Designing a minibinder against a DUF3299 protein

A tryptophan on a target loop is the largest side chain at this site, which also includes a pair of neighbouring phenylalanines, several prolines and a number of acidic residues. The target is a DUF3299 domain-containing protein from Luteolibacter pohnpeiensis, possibly just one domain of it.

Target sequence: MKMMKITYIMGCLPLLLSNVSAKANDGSVKIVTFKLLGLGSHPDGRPPIYPRSINELAGKKVKITGFVSPYDDPNHMIKLMLTEGAVGCFFCNPPEENGVVLVRFPKNAKPLKWDSDTLTIEGVFHLMGSDKNDDESNGFMYIIDDARVVK

Starting binder, 78 residues: PPRISVEPKDGRATVRIESGGKSASFDFSDPDRPEDYEELRDKARNSGIDIDSPVFFRHLRAFLLLLFRFPDLPLSPQ

Co-folded model of the target and the binder:
Amino acid sequence: MKMMKITYIMGCLPLLLSNVSAKANDGSVKIVTFKLLGLGSHPDGRPPIYPRSINELAGKKVKITGFVSPYDDPNHMIKLMLTEGAVGCFFCNPPEENGVVLVRFPKNAKPLKWDSDTLTIEGVFHLMGSDKNDDESNGFMYIIDDARVVK
Amino acid sequence: PPRISVEPKDGRATVRIESGGKSASFDFSDPDRPEDYEELRDKARNSGIDIDSPVFFRHLRAFLLLLFRFPDLPLSPQ
């Protein structure tokens, strides 16, 4: 019996088109975890050291989930810090410098009220020493600007 | 690592840092006074407790902001 699968070869064309469509550009949102950020280090008196896996996130849109520590008024936050542990865990398990993300919302965003639950943030990722940084953000290894709360 | 306690009392918060039988404390009345955090740092250093973490005081301030400004906080007495 001759198995001529010409029709089956034609069925593979949609897969090739799907592969082309599946090659999303670098505009996709990158998922970031505190485990990943923990790979960065900041030796005393020296610039921070970031592995390639963190460096390649610079300037890209990222998404991260964490607990909220207030940076400004907890009833009217336009800036906040994300950490892996809740703010109350400060006394038993304080975060390291590489376990903190400064989050800044756009100037016209609706301010947030502090909540003890985790928050998921999407925005533009920056490292210490970025040309996008200012006096405030230069104090942090990790910054997310143009942030928004996502589900 | 140093032990930290915070005791709210009469519109103030006493922050105490303890390590190896050494201690330092400061009575905060306003979480937005940078000089008060430097005073606590200096008191701790003078008592032999070195706090060399740049995030320590940021997180202490974050906790005090909740304590002073967020009255429904589960961490505070009602």
């Amino acid at each position: 019996m001759k198995m001529m699968k010409i029709t089956y070869i034609m069925g593979c064309l949609p897969l090739l088109l799907s592969n082309v469509s599946a090659k999303a550009n670098d505009g996709s949102v990158k998922i970031v975890t505190f485990k990943l950020l923990g790979l960065g280090s900041h030796p005393d008196g020296r610039p921070p050291i970031y592995p390639r896996s963190i460096n390649e996130l610079a300037g890209k849109k990222v998404k991260i989930t964490g607990f909220v520590s207030p940076y400004d008024d907890p009833n009217h936050m336009i800036k906040l810090m994300l950490t892996e542990g809740a703010v109350g865990c400060f006394f038993c398990n304080p975060p390291e410098e590489n376990g903190v993300v400064l989050v800044r919302f756009p100037k016209n965003a609706k301010p947030l009220k502090w909540d003890s639950d985790t928050l998921t943030i999407e925005g533009v990722f920056h490292l210490m020493g970025s040309d996008k940084n200012d006096d405030e953000s230069n104090g942090f290894m990790y910054i997310i600007d143009d942030a928004r709360v996502v589900k | 690592p140093p032990r930290i306690s915070v005791e709210p009392k009469d519109g103030r918060a006493t922050v105490r840092i303890e390590s190896g039988g050494k201690s330092a404390s400061f009575d905060f009345s306003d979480p937005d006074r940078p000089e008060d955090y430097e005073e606590l740092r200096d008191k701790a250093r003078n008592s032999g407790i070195d706090i060399d973490s740049p995030v320590f005081f940021r997180h202490l301030r974050a906790f005090l902001l909740l304590l002073f400004r967020f009255p429904d906080l589960p961490l505070s007495p009602q």

Every structure here, and every gain, loss or lack of change, is estimated by computation and not measured. The binder initially meets the target through its first strand, its second helix and the loop after that helix. Each candidate makes one or two swaps in the template, the best design so far, and is compared with it.

What happens with H59L, in the binder's second helix? The candidate is expected to be a stronger binder. His59 rests against the target's Phe90 and Pro95, and leucine keeps both while adding Met81. These nonpolar neighbours probably suit a hydrocarbon side chain better than a polar ring. This becomes the template.

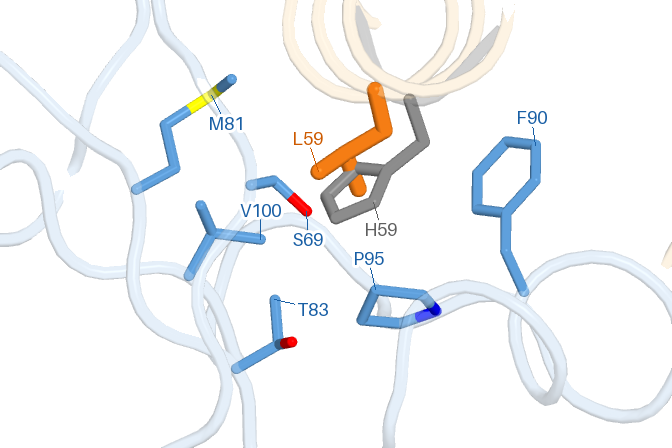
H59L near the target's Met81, Phe90 and Pro95, with the old side chain gray, the new one orange and target residues blue. Each close-up shows one of several predicted models, with close polar atoms joined by dashes; only those that persist from model to model count as bonds in the text.

How do R58Q and A62M fare together on that helix? Predicted affinity is far lower. Arg58 hydrogen-bonds to the target's Tyr71 and Asn138 backbone and lies against Phe140; glutamine keeps only contact with Tyr71 and Met81. Met62 touches the target's Pro70 but loses Ser69, and the binder shifts. Lost hydrogen bonds, added bulk or both could be responsible, and neither swap is kept.

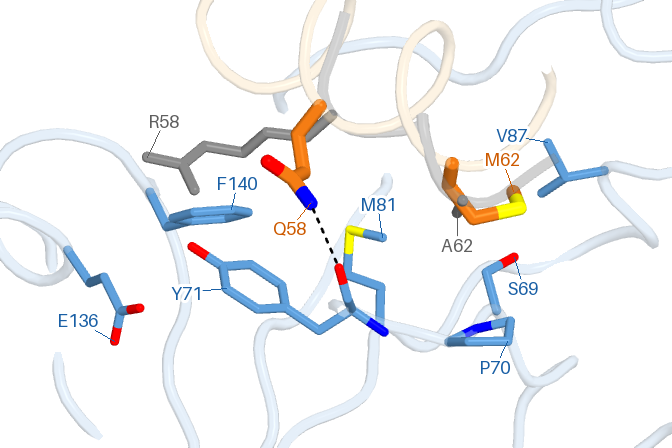
R58Q and A62M with the target's Ser69, Pro70, Tyr71, Met81 and Phe140.

What does F70V do in the loop after the helix? The predicted effect is positive. Phe70 touches the target's Pro74, Asn75, Lys113 and Trp114, while valine touches only Pro74. The binder's Arg69 gains a backbone hydrogen bond to the target's Asn75, so the loop may settle more easily, though the contacts do not clearly explain the gain. Val70 joins the template.

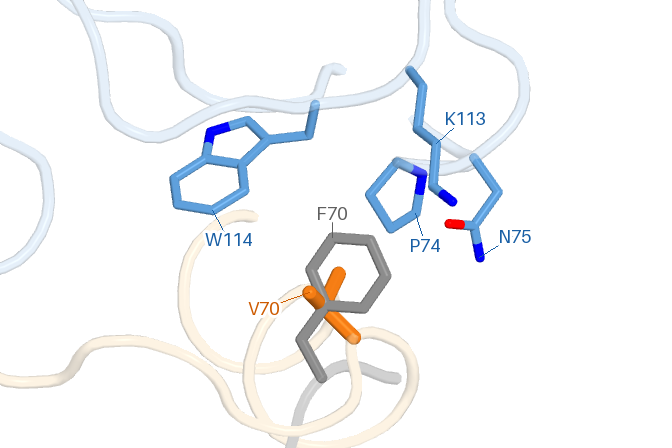
F70V beside the target's Pro74, Asn75, Lys113 and Trp114.

And A62L on its own? It is predicted to be very harmful. Ala62 sits against the target's Ser69 and Pro70, and with leucine there the binder cannot be placed reliably. The helix probably lies too close to the target here to admit a large side chain. Alanine stays.

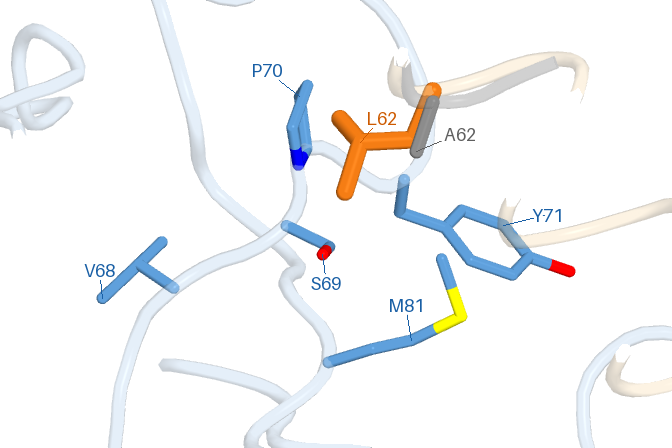
A62L, laid onto the earlier design's pose, near the target's Ser69, Pro70 and Tyr71.

What comes of L59M? Predicted affinity is about the same. Methionine retains leucine's contacts with the target's Met81, Phe90 and Pro95 and also reaches Thr83. The patch seems to accept either nonpolar residue, and the template keeps leucine.

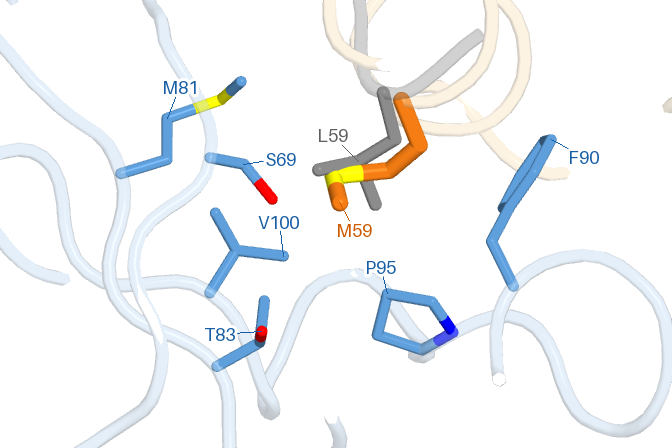
L59M among the target's Met81, Thr83, Phe90 and Pro95.

What if L59M is paired with L73H, in the binder's loop? The pair is predicted to be harmless, but no improvement. Met59 again reaches the target's Thr83, this time losing Met81. Leu73 leans on the target's Trp114, which histidine only grazes in this candidate. The template is unchanged.

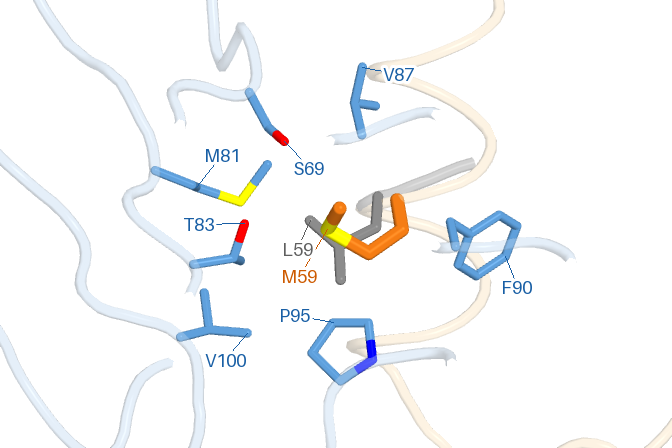
L59M with the target's Met81, Thr83, Phe90 and Pro95.

How about P2M, near the binder's N-terminus, with L66V in the helix? The candidate comes out level in the prediction. Neither residue at position 2 has lasting contact with the target. Valine keeps leucine's contacts with the target's Pro70 and Trp114 but gives up Pro74 and Val87, suggesting that a shorter nonpolar group can suffice. The swaps are not carried forward.

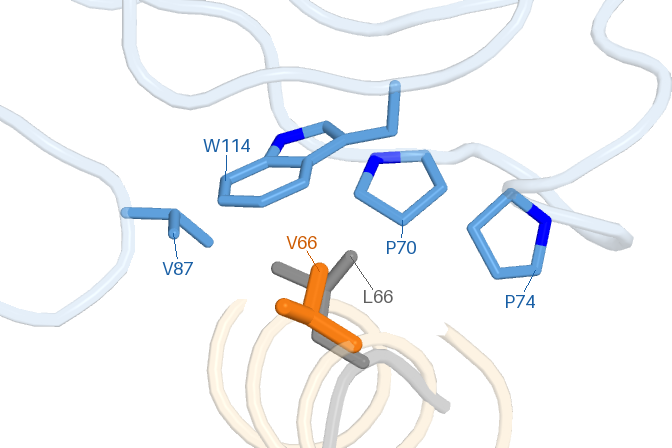
L66V near the target's Pro70, Pro74, Val87 and Trp114.

Where do P54K and L73Y leave the design? The predicted effect is neutral. Pro54, early in the helix, touches the target's Glu97, whereas lysine just brushes Asn138 and forms no salt bridge. Tyr73 lies against the target's Trp114 as leucine does, so the ring brings no new partner. Both are set aside.

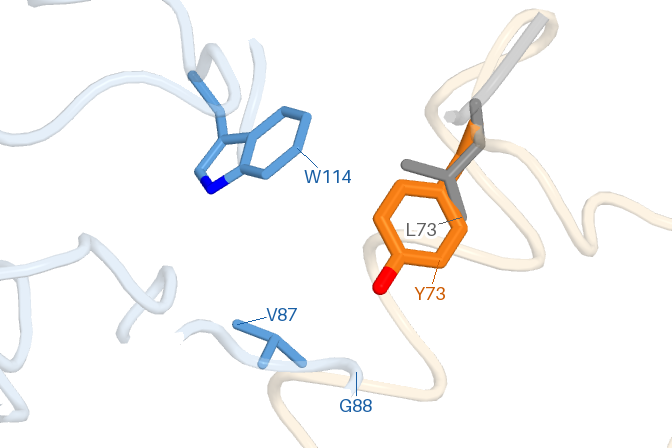
L73Y with the target's Val87, Gly88 and Trp114.

What is the effect of R3F, in the first strand? Predicted affinity hardly moves. Neither arginine nor phenylalanine stays in contact with the target, so the added nonpolar surface presumably has nothing to cover. Arg3 remains.

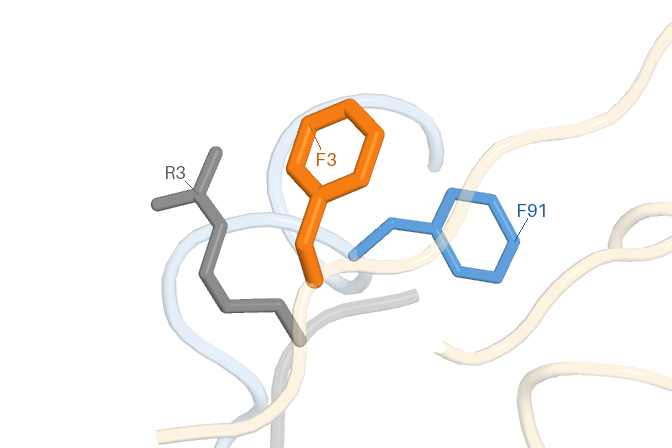
R3F and the target's Phe91.

What follows from L65T and L66E, side by side in the helix? The candidate is expected to be a much weaker binder. Thr65 keeps the target's Pro74 but loses Asp72. Of Leu66's partners, Pro70, Pro74, Val87 and Trp114, glutamate holds only the last. The binder shifts, and its Arg61 loses a hydrogen bond to the target's Tyr71 backbone. A charge in this nonpolar patch is a plausible cause, although threonine may contribute. Both leucines stay.

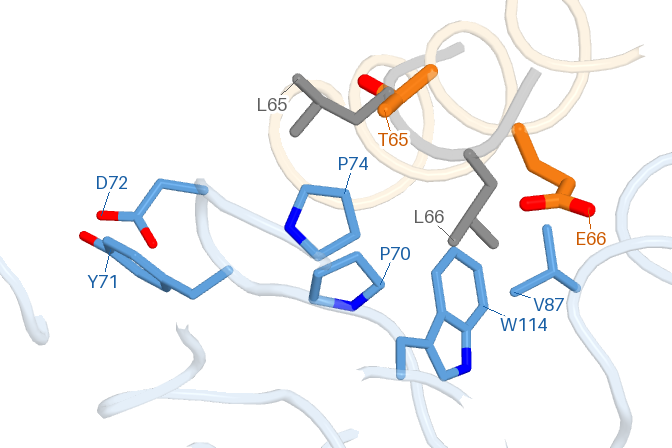
L65T and L66E near the target's Pro70, Asp72, Pro74, Val87 and Trp114.

What about V70F with L73H, both in the loop? This candidate comes out ahead in the prediction. The binder moves, and the restored Phe70 adds the target's Asp73 to valine's contact with Pro74. His73 keeps leucine's contact with the target's Trp114, adds Pro74 and hydrogen-bonds to the Trp114 backbone. Histidine can offer both a flat ring and a polar bond, but it gave no gain alongside Val70 and Met59, so the benefit may depend on the combination. Both swaps enter the template.

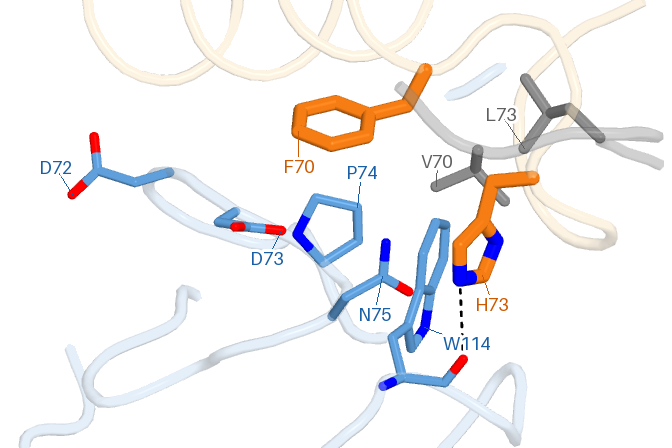
V70F and L73H with the target's Asp73, Pro74 and Trp114.

How does the design respond to S5T, in the first strand, with H73L? Predicted affinity is much lower. Ser5 grazes the target's Phe91, and threonine makes no lasting contact. Leu73 still meets the target's Trp114 but loses Pro74 and the backbone hydrogen bond, which its side chain cannot make. That loss is a likely reason, though S5T is not tested separately. The template stands.

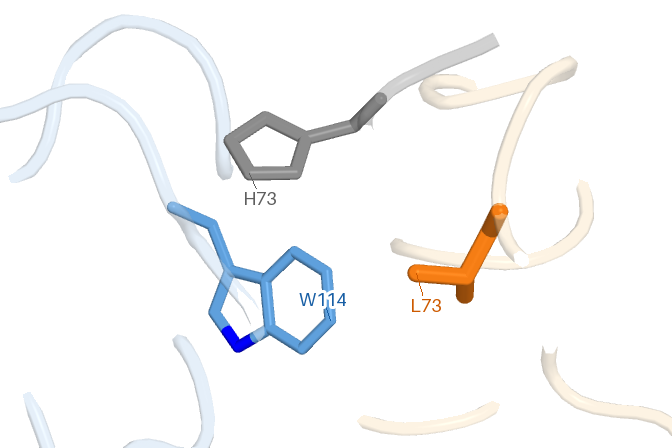
H73L beside the target's Trp114, with the old binder laid onto the new pose.

What does P8R, further along that strand, bring? It is predicted to be harmful. Neither residue holds a contact with the target, so the interface offers no explanation; proline may help shape the binder itself. Pro8 is retained.

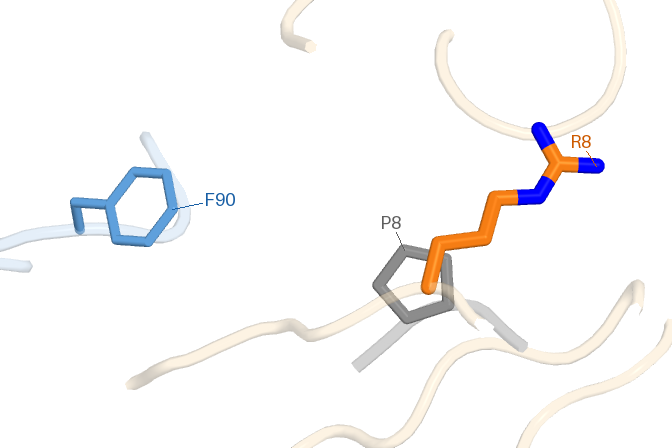
P8R and the target's Phe90.

How do F63L in the helix and L75I in the loop turn out? The candidate falls behind in the prediction. Leu63 sits more snugly against the target's Val87 and Phe90 than phenylalanine does. However, Leu75 lies along the target's Trp114, Asp115 and Ser116, and isoleucine trades these for Val87. Letting go of that target loop may outweigh the closer fit at position 63, but the effects cannot be separated. Neither swap is adopted.

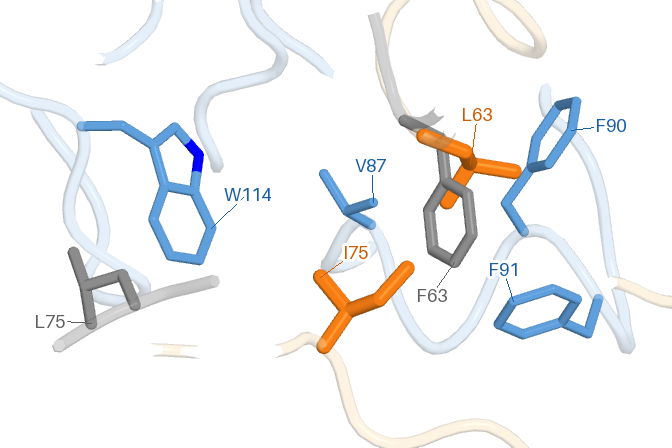
F63L and L75I near the target's Val87, Phe90 and Trp114, with the old binder laid onto the new pose.

What results from P2S together with D52E, just before the helix? The candidate is expected to bind about as well as the template. Serine, like proline, only skims the target's Pro94. Asp52 has no lasting contact, while the longer glutamate reaches the target's Asp44. Any gain from touching may be offset by repulsion between like charges. The template stays as it is.

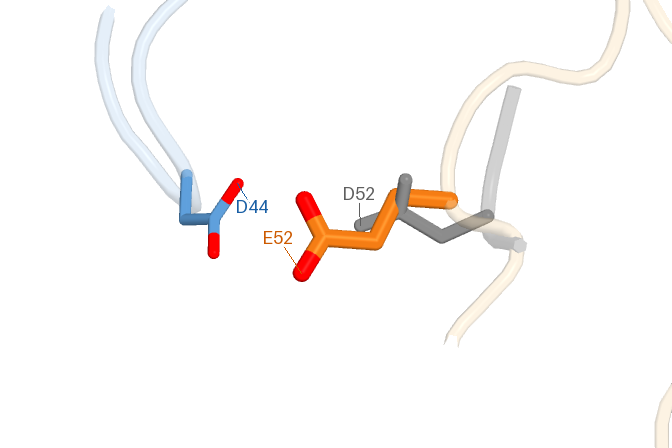
D52E near the target's Asp44.

And what of A62V? The predicted effect is strongly negative. In this template Ala62 only lightly touches the target's Pro70, Tyr71 and Met81. Valine presses against Ser69 and Pro70, while the binder's Phe56 loses the target's Pro94 and its Leu59 loses Val100. Even this modest enlargement seems to prop the helix away, consistent with the leucine and methionine results. Alanine is kept.

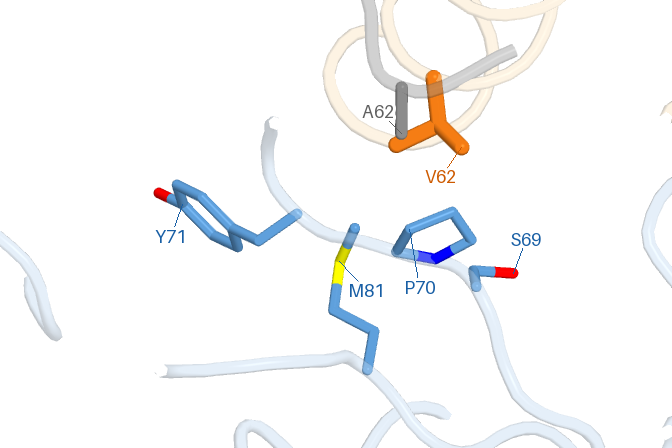
A62V with the target's Ser69, Pro70, Tyr71 and Met81.

What happens when L65R is combined with H73A? The candidate comes out far behind in the prediction, with no dependable placement on the target. In the template, Leu65 touches the target's Asp72, and His73 engages Pro74 and Trp114. Alanine lacks histidine's ring and side-chain hydrogen bonding, which may explain the drop, but arginine could also be disruptive despite the acid nearby. Both swaps are dropped.

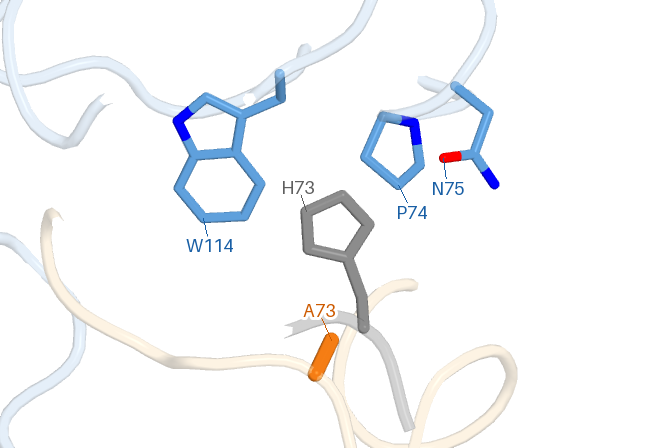
H73A, laid onto the earlier design's pose, near the target's Pro74, Asn75 and Trp114.

The best design overall is the template reached with V70F and L73H. Because position 70 returns to phenylalanine, it differs from the start only by H59L and L73H. It is expected to be a much stronger binder than the starting design, and its interface is modelled with confidence.

Final sequence: PPRISVEPKDGRATVRIESGGKSASFDFSDPDRPEDYEELRDKARNSGIDIDSPVFFRLLRAFLLLLFRFPDHPLSPQ

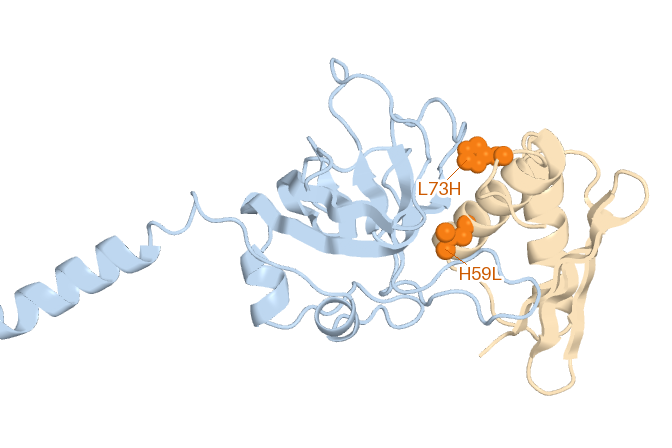
The final complex, with the target pale blue, the binder pale orange and side chains that differ from the start as orange spheres.

For this target, the predictions favor a close-lying helix followed by a loop that holds Trp114. On the helix, they favor leucine or methionine at position 59, facing the target's Met81 and Pro95, alanine at 62, and a nonpolar residue at 66, facing Pro70 and Trp114. In the best model, the binder's Val55 and Phe56 add nonpolar contacts, its Arg58 hydrogen-bonds to the target's Glu136 and Asn138 backbones, and its Arg61 bonds to the Tyr71 backbone and forms a salt bridge with Asp72.

In the binder's loop, the predictions favor His73 together with Phe70, around the target's Pro74 and Trp114, with Leu75 alongside. The clearest thing to avoid is a larger side chain at 62, and replacing Pro8 with arginine is also unfavorable. Paired swaps suggest, less firmly, avoiding a charge at 66 and keeping Arg58, Leu65, His73 and Leu75.